Designing an antibody Fv against an Enterobacteriaceae acetyltransferase

Target acetyltransferase: MPELRDTGVRNVVCGENVVIYQPANLYDCQLGDNVFVGPFVEIQGNTRIGANSKIQSHTFICEYVTIGQRCFIGHGVMFANDLFREGKPNADRAS

Starting Fv, with heavy (HC) and light (LC) variable domains each numbered sequentially: VH: DVHLQESGPGLVKPSQSLSLTCYVTGYSITSNKQWTWIRQFPGNKLEWMGYITYDGRTTYNPSLKNRISITRDTSKNQFFLKLNSVTAEDTASYYCAATNTVSTARLLYWGQGTTLTVSS VL: QIVLTQSPAIMSASPGEKVTLTCSASSTIFSSFLYWYQQKPGSSPKLWIYSTSKLASGVPARFSGSGSGTSYSLTISSLEAEDGASYFCHQVNNNPYTFGGGTKLEIK

Predicted structure:
């Protein structure tokens, strides 16, 4: 029997007026003031989203990614390629 | 409304564990918030140690991860700090504190603090 | 970890003066995650400013905060005797959350 684990919002620190539409999988990340997160978004650990950014549905943000302020991230965008292409999920490109 | 008060032994010998209790009144620790431990060293430097959330999950300062444990007793509305293998460098005033919600990190509610000295 | 540097450790000023306290971060942080705490001797810290520029409840309007990136400041437009305290910047951008070493503001 496989072990089943739930998605959700855990250990997320938000600024003011943040909206997260469920279902979503966000963990160990920081969301600035007025950030919008659409449904079916995954944001992995050690990530930060700057204030006034909007993350549209079906976007994936891989660990150690930082999204700046006032960024509009369209639907279905993936921020995983650089990290996985290097094969170093714990690379020293934090911040 | 939310009131926090620390209690502990005051003195602990090197290599032993320190244990502190935070008594919480006016708010259930299972309703919301991050239930946090902060310490302040001689010389006034502050260190965030970690927290336990209203639903029981913990987050620790990595520098303490091998020595720290934050737990709670929901029936008594208390949460606890245990720090193993203490040295004189762990001498500090220890505060329990809480955020407004689990998703914020700004600490609005603070206890008075209790001094813990590590000395033989 | 992100190191927050507050220099000098002690600052003196007279009532009525404009005072600016600085906080320098070792790497870029978002302004949403930069706070200031005030602490008077014998008391616990109190949240003073959050999200760089938002005043906590009960904080007098003579206080303001600003900054971005690695450089942040707390300003008192016209110093009053009750403002004598230690002020600590604090970041929650990255685990571990860290405090600056504090600046003790002494009233002449």
């Amino acid at each position: 029997m496989p072990e089943l684990r739930d998605t959700g919002v855990r250990n997320v620190v938000c600024g003011e007026n943040v909206v997260i539409y469920q279902p979503a999988n966000l963990y160990d990340c920081q969301l600035g003031d007025n950030v919008f997160v659409g449904p079916f978004v995954e944001i992995q650990g050690n990530t930060r989203i700057g204030a006034n950014s909007k993350i549209q549905s079906h976007t994936f943000i891989c660990e150690y990614v930082t999204i700046g302020q006032r960024c509009f991230i369209g639907h279905g965008v993936m921020f995983a390629n650089d990290l996985f292409r290097e094969g170093k999920p714990n690379a020293d490109r934090a911040s | 409304d939310v009131h926090l008060q620390e209690s502990g032994p005051g003195l602990v010998k090197p290599s032993q564990s320190l244990s502190l209790t935070c008594y919480v009144t006016g708010y259930s620790i299972t309703s919301n918030k991050q239930w946090t431990w902060i310490r302040q060293f001689p010389g006034n430097k502050l260190e965030w140690m970690g927290y336990i959330t209203y639903d029981g999950r913990t987050t620790y300062n990595p520098s303490l991860k091998n020595r720290i444990s934050i737990t709670r007793d929901t029936s008594k509305n208390q949460f606890f700090l245990k720090l193993n293998s203490v040295t004189a460098e762990d001498t500090a005033s220890y505060y329990c504190a809480a955020t407004n919600t689990v998703s914020t990190a700004r600490l609005l509610y603070w206890g008075q603090g209790t001094t813990l000295t590590v000395s033989s | 970890q992100i190191v927050l540097t507050q220099s000098p450790a002690i600052m003196s000023a007279s009532p009525g003066e404009k005072v600016t306290l600085t906080c320098s971060a070792s790497s870029t942080i978002f302004s949403s995650f930069l706070y200031w705490y005030q602490q008077k001797p014998g008391s616990s810290p109190k949240l003073w400013i959050y999200s760089t520029s938002k005043l906590a409840s009960g904080v007098p309007a003579r206080f303001s905060g600003s900054g971005s990136g690695t450089s942040y400041s707390l300003t008192i437009s016209s110093l009053e005797a009750e403002d004598g305290a230690s002020y600590f910047c604090h970041q929650v951008n990255n685990n571990p959350y860290t405090f600056g070493g504090g600046t003790k503001l002494e009233i002449k």

Every structure and outcome here is a computer prediction, with no laboratory measurement behind it.

1. In the starting design, our template, LC Phe30 in CDR-L1 lies against target Arg48, Ile49, Gly50, Thr66, Gly68 and Gln69, while LC Ser27 grazes target Ser95. Does LC S27G/F30I make binding tighter, looser or the same? Prediction: Looser. The complex has no reliable arrangement. Branched isoleucine may cover this glycine-containing surface less well than a flat ring.

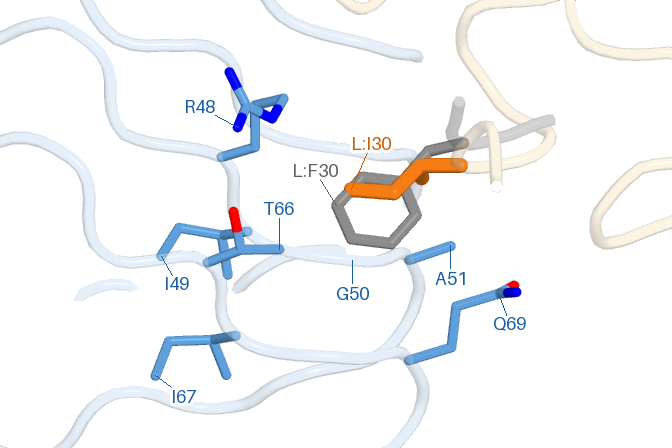
LC F30I near target Arg48, Ile49 and Gly50, with the old side chain gray, the new one orange and target residues blue. Throughout, dashed lines are the polar contacts of just the one model drawn; the text counts only contacts that most of the models share.

2. HC Val102 in CDR-H3 brushes target Val12, and LC Phe30 covers the Arg48 patch. Does HC V102D/LC F30L compromise recognition? Prediction: Yes, recognition is compromised. The binding mode becomes uncertain. Leucine lacks the ring's broad face, and aspartate may be unwelcome beside a valine.

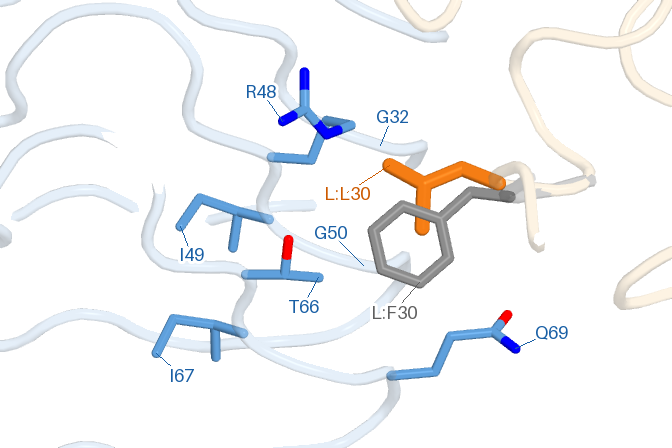
LC F30L, overlaid on the template's pose, near target Arg48, Ile49 and Thr66.

3. LC S27I/F30R replaces the peripheral serine and the ring over target Ile49 and Gly50. Is it an upgrade on the template for binding? Prediction: No, a downgrade. No dependable complex emerges, perhaps partly because the new arginine brings positive charge toward target Arg48.

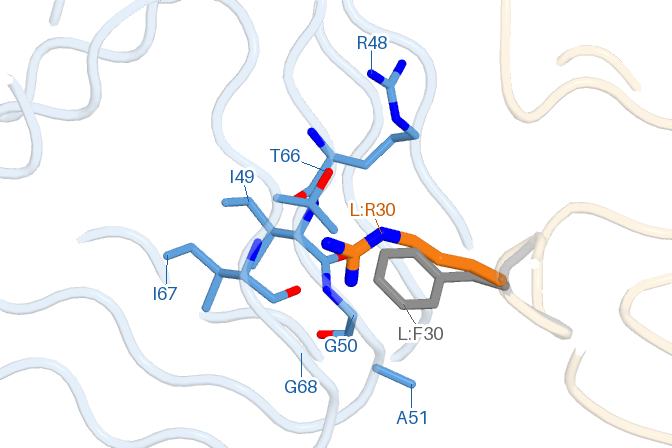
LC F30R, overlaid on the template's pose, near target Arg48, Ile49 and Gly50.

4. HC Tyr51 in CDR-H2 hydrogen-bonds to target Asn11, and LC Phe30 rests on the Arg48 patch. What is your verdict on binding with HC Y51N/LC F30M? Prediction: Looser. The Fv cannot be placed with confidence. Asparagine may be too short to reach Asn11, and methionine too flexible to replace the ring.

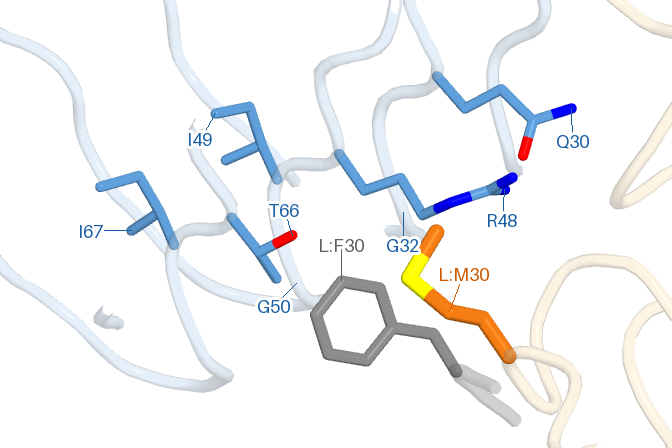
LC F30M near target Arg48, Ile49 and Thr66.

5. LC Phe33 in CDR-L1 sits against target Gln30, Leu31 and Gly32, while HC Gln34 in CDR-H1 skims target Val13. Does recognition suffer with HC Q34S/LC F33T? Prediction: Yes, it suffers. The interface is left undefined. Both side chains shrink, and threonine probably leaves much of the ring's space empty.

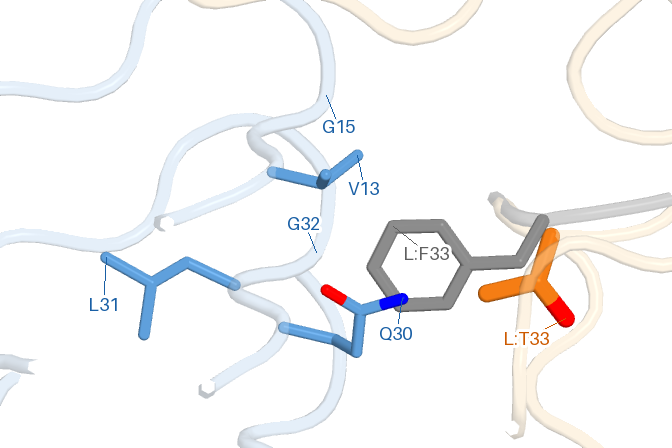
LC F33T, overlaid on the template's pose, near target Gln30, Leu31 and Gly32.

6. HC Arg106 in CDR-H3 forms a salt bridge with target Glu16, as LC Lys54 in CDR-L2 does with target Asp33. Is HC R106F/LC K54N a step up for binding? Prediction: No, a step down. No trustworthy arrangement is found, plausibly because both acids lose their positive partners.

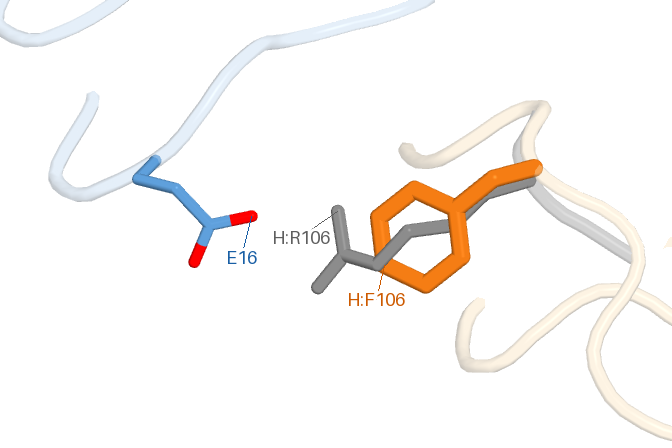
HC R106F, overlaid on the template's pose, near target Glu16.

7. HC Arg57 in CDR-H2 presses against the like-charged target Arg10, and LC Phe33 against target Gln30 to Gly32. Is binding tighter, looser or unchanged with HC R57D/LC F33Y? Prediction: Looser. The docking is uncertain, although aspartate should relieve the repulsion. It could instead repel target Asp28, or tyrosine's hydroxyl may not fit.

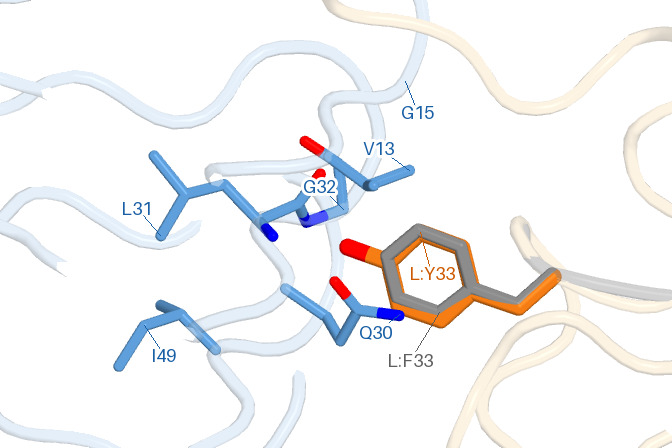
LC F33Y, overlaid on the template's pose, near target Val13, Gln30 and Leu31.

8. LC Val92 in CDR-L3 hydrogen-bonds through its backbone to target Gln30, beside LC Phe30 on the Arg48 patch. Does LC F30L/V92L impair recognition? Prediction: Yes, it does. No clear binding mode remains. F30L has now fared poorly with different partner mutations, which casts suspicion on the missing ring without clearing V92L.

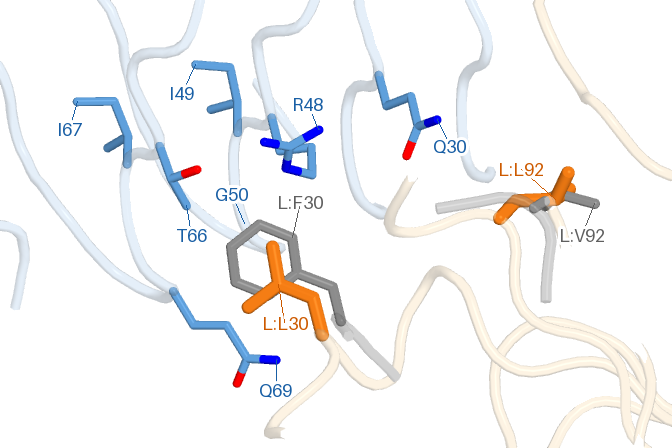
LC F30L/V92L near target Gln30, Arg48 and Ile49.

9. HC Ser103 in CDR-H3 contacts target Cys14 and shares a backbone hydrogen bond with it. LC Asn93 in CDR-L3 makes a backbone hydrogen bond to target Arg48. Is HC S103F/LC N93D an upgrade for binding? Prediction: Yes, a large one, and this becomes the template. HC Phe103 keeps both Cys14 interactions, while LC Asp93 rests against Arg48 and forms a salt bridge with it. LC Tyr50 loses contact with target Glu16. The charge pair and a larger nonpolar side chain may both contribute.

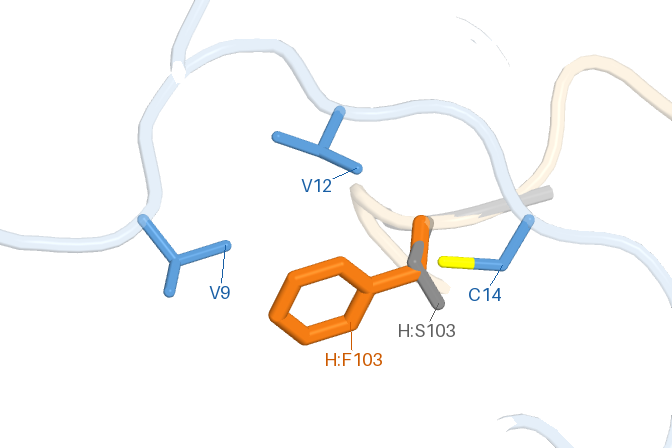
HC S103F near target Val9, Val12 and Cys14.

10. HC Thr104 in CDR-H3 lightly touches target Val13 and Cys14, and LC Phe30 still covers the Arg48 patch. Which way does binding go with HC T104N/LC F30V? Prediction: Much looser. The complex becomes ill-defined. Small valine probably cannot replace the ring, though asparagine's share is unknown.

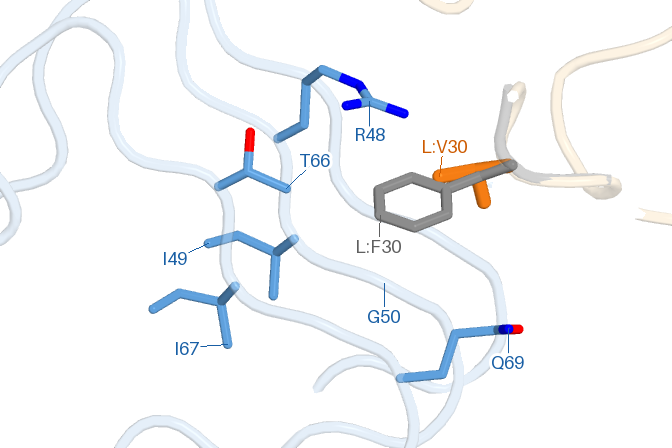
LC F30V, overlaid on the template's pose, near target Arg48, Ile49 and Thr66.

11. HC Phe103 lies on target Cys14, and LC Phe33 on target Gln30 to Gly32. Does HC F103V/LC F33Q compromise recognition? Prediction: Yes, severely. The Fv has no reliable placement. The starting design managed with a small residue at HC 103, so polar glutamine at LC 33 seems the likelier cause.

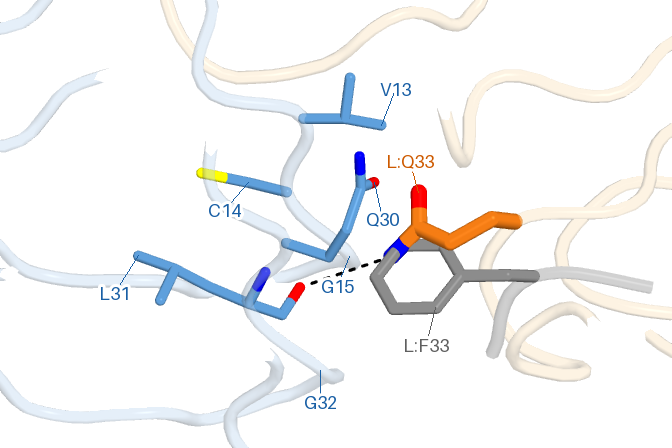
LC F33Q near target Val13, Gln30 and Leu31.

12. LC Ser51 in CDR-L2 just reaches target Asp33, and LC Val92 bonds through its backbone to target Gln30. Does LC S51D/V92M improve on the template's binding? Prediction: No, it is a major downgrade. No convincing complex forms. The added aspartate may be repelled by target Asp33 and Glu16, and methionine may crowd its surroundings.

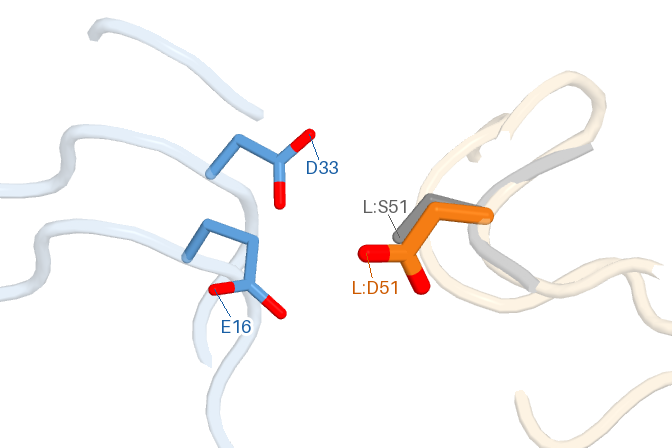
LC S51D near target Glu16 and Asp33.

13. HC Phe103 contacts target Cys14, and LC Asp93 pairs with target Arg48. Is HC F103S/LC D93L a tighter, looser or equal binder? Prediction: Much looser. Its position on the target is uncertain. Only LC Leu93 separates it from the starting design, which had a defined interface, suggesting that a nonpolar side chain suits the Arg48 neighborhood poorly.

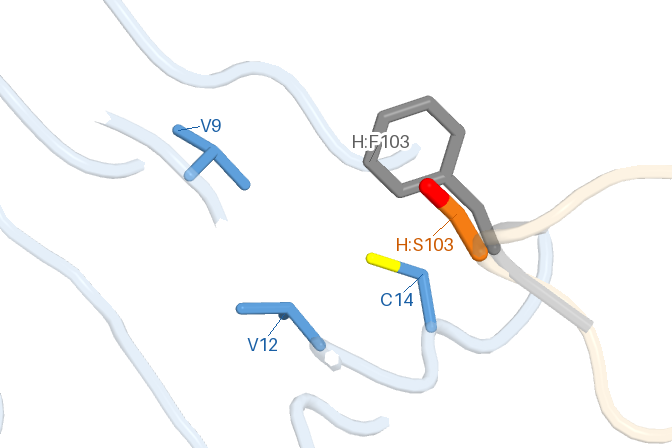
HC F103S, overlaid on the template's pose, near target Val9, Val12 and Cys14.

14. HC Arg57 still abuts target Arg10, while LC Asn94 in CDR-L3 grazes target Arg48. Does recognition suffer with HC R57Y/LC N94Q? Prediction: No, it improves, and this becomes the template. HC Tyr57 lies along target Arg10, Asn11 and Asp28, hydrogen-bonding to Asp28. LC Gln94 leans on Arg48, while LC Asp93 keeps its salt bridge but loses its close packing. Relieved repulsion and glutamine's longer reach could both help.

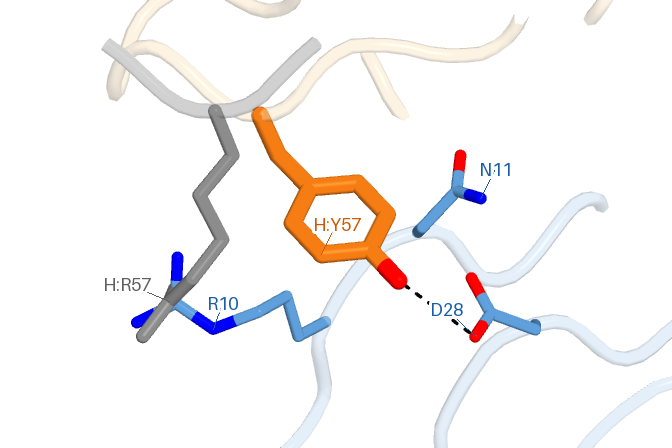
HC R57Y near target Arg10, Asn11 and Asp28.

15. HC Arg106 pairs with target Glu16, and LC Ser31 in CDR-L1 brushes target Gln69. Is HC R106K/LC S31G an upgrade for binding? Prediction: Yes, and it becomes the template. HC Lys106 preserves the salt bridge, and LC Gly31 makes no lasting target contact. LC Phe30 regains contact with target Gly68 and LC Ser51 hydrogen-bonds to target Asp33, while HC Tyr51 loses packing against target Asn11. Glycine may let the loop settle, but neither mutation is tested alone.

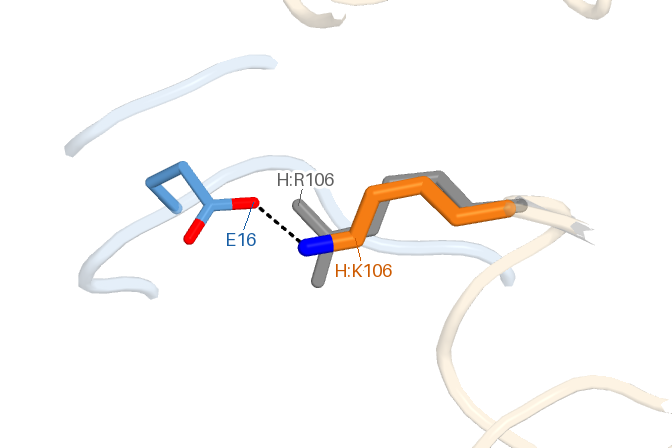
HC R106K near target Glu16.

16. LC Phe33 now touches target Val13 as well as Gln30 to Gly32, and LC Ser51 hydrogen-bonds to target Asp33. What is your verdict on binding with LC F33K/S51K? Prediction: Much looser. The interface can no longer be resolved. Despite the nearby target acids, lysine probably fits the ring's largely nonpolar site poorly, and may be too long at LC 51.

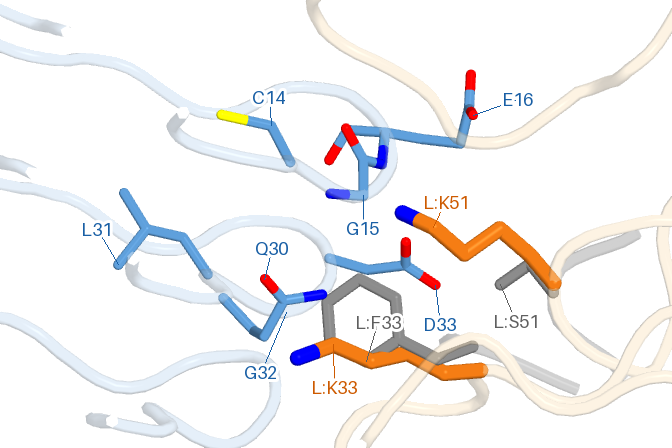
LC F33K/S51K, overlaid on the template's pose, near target Glu16, Leu31 and Asp33.

17. LC Tyr97 in CDR-L3 skims target Val13 and Gln30, both of which LC Phe33 also contacts. Does LC F33R/Y97M compromise recognition? Prediction: Yes, severely. No credible binding mode appears. Two aromatic rings are removed, and burying arginine's charge beside Val13 and Leu31 is likely costly.

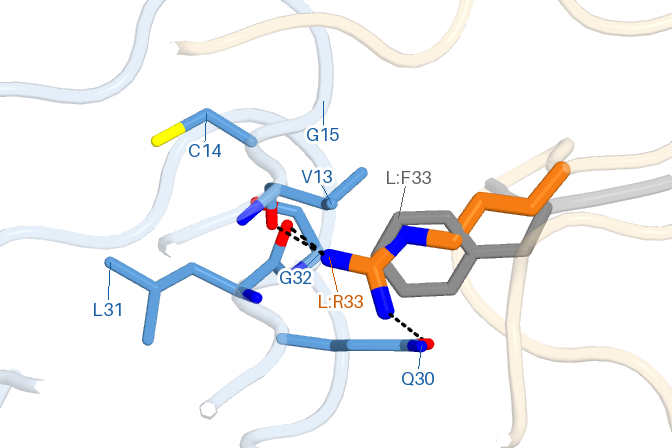
LC F33R near target Val13, Gln30 and Leu31.

Design 15 is the best overall, carrying HC R57Y/S103F/R106K and LC S31G/N93D/N94Q. It is predicted to bind far better than the start, with a confidently modelled interface.

Final sequences: VH: DVHLQESGPGLVKPSQSLSLTCYVTGYSITSNKQWTWIRQFPGNKLEWMGYITYDGYTTYNPSLKNRISITRDTSKNQFFLKLNSVTAEDTASYYCAATNTVFTAKLLYWGQGTTLTVSS VL: QIVLTQSPAIMSASPGEKVTLTCSASSTIFGSFLYWYQQKPGSSPKLWIYSTSKLASGVPARFSGSGSGTSYSLTISSLEAEDGASYFCHQVDQNPYTFGGGTKLEIK

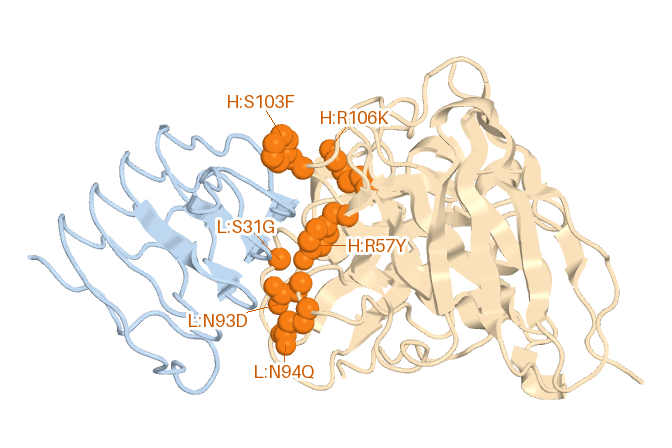
The final complex, with the target pale blue, the binder pale orange and side chains that differ from the start as orange spheres.

The predictions favor phenylalanine at LC 30, over target Arg48 to Gly50, and at LC 33, against target Val13 and Gln30 to Gly32. Every design replacing either ring fares worse, even with tyrosine at LC 33, though each also carries another mutation.

Around these rings, the models favor complementary charges: aspartate at LC 93 for target Arg48, with LC Gln94 alongside, and a positive side chain at HC 106 for target Glu16. Small polar LC Ser32 and Ser51 hydrogen-bond to target Asp33. HC Tyr57 suits target Arg10 and Asp28, while HC Tyr51 and Thr59 hydrogen-bond to target Asn11. The best design also keeps backbone bonds from HC Phe103 to target Cys14 and from LC Val92 to target Gln30.

The predictions argue against like charges facing target Arg10, Arg48 or Asp33, leucine at LC 93, and smaller or polar substitutes for either light-chain ring.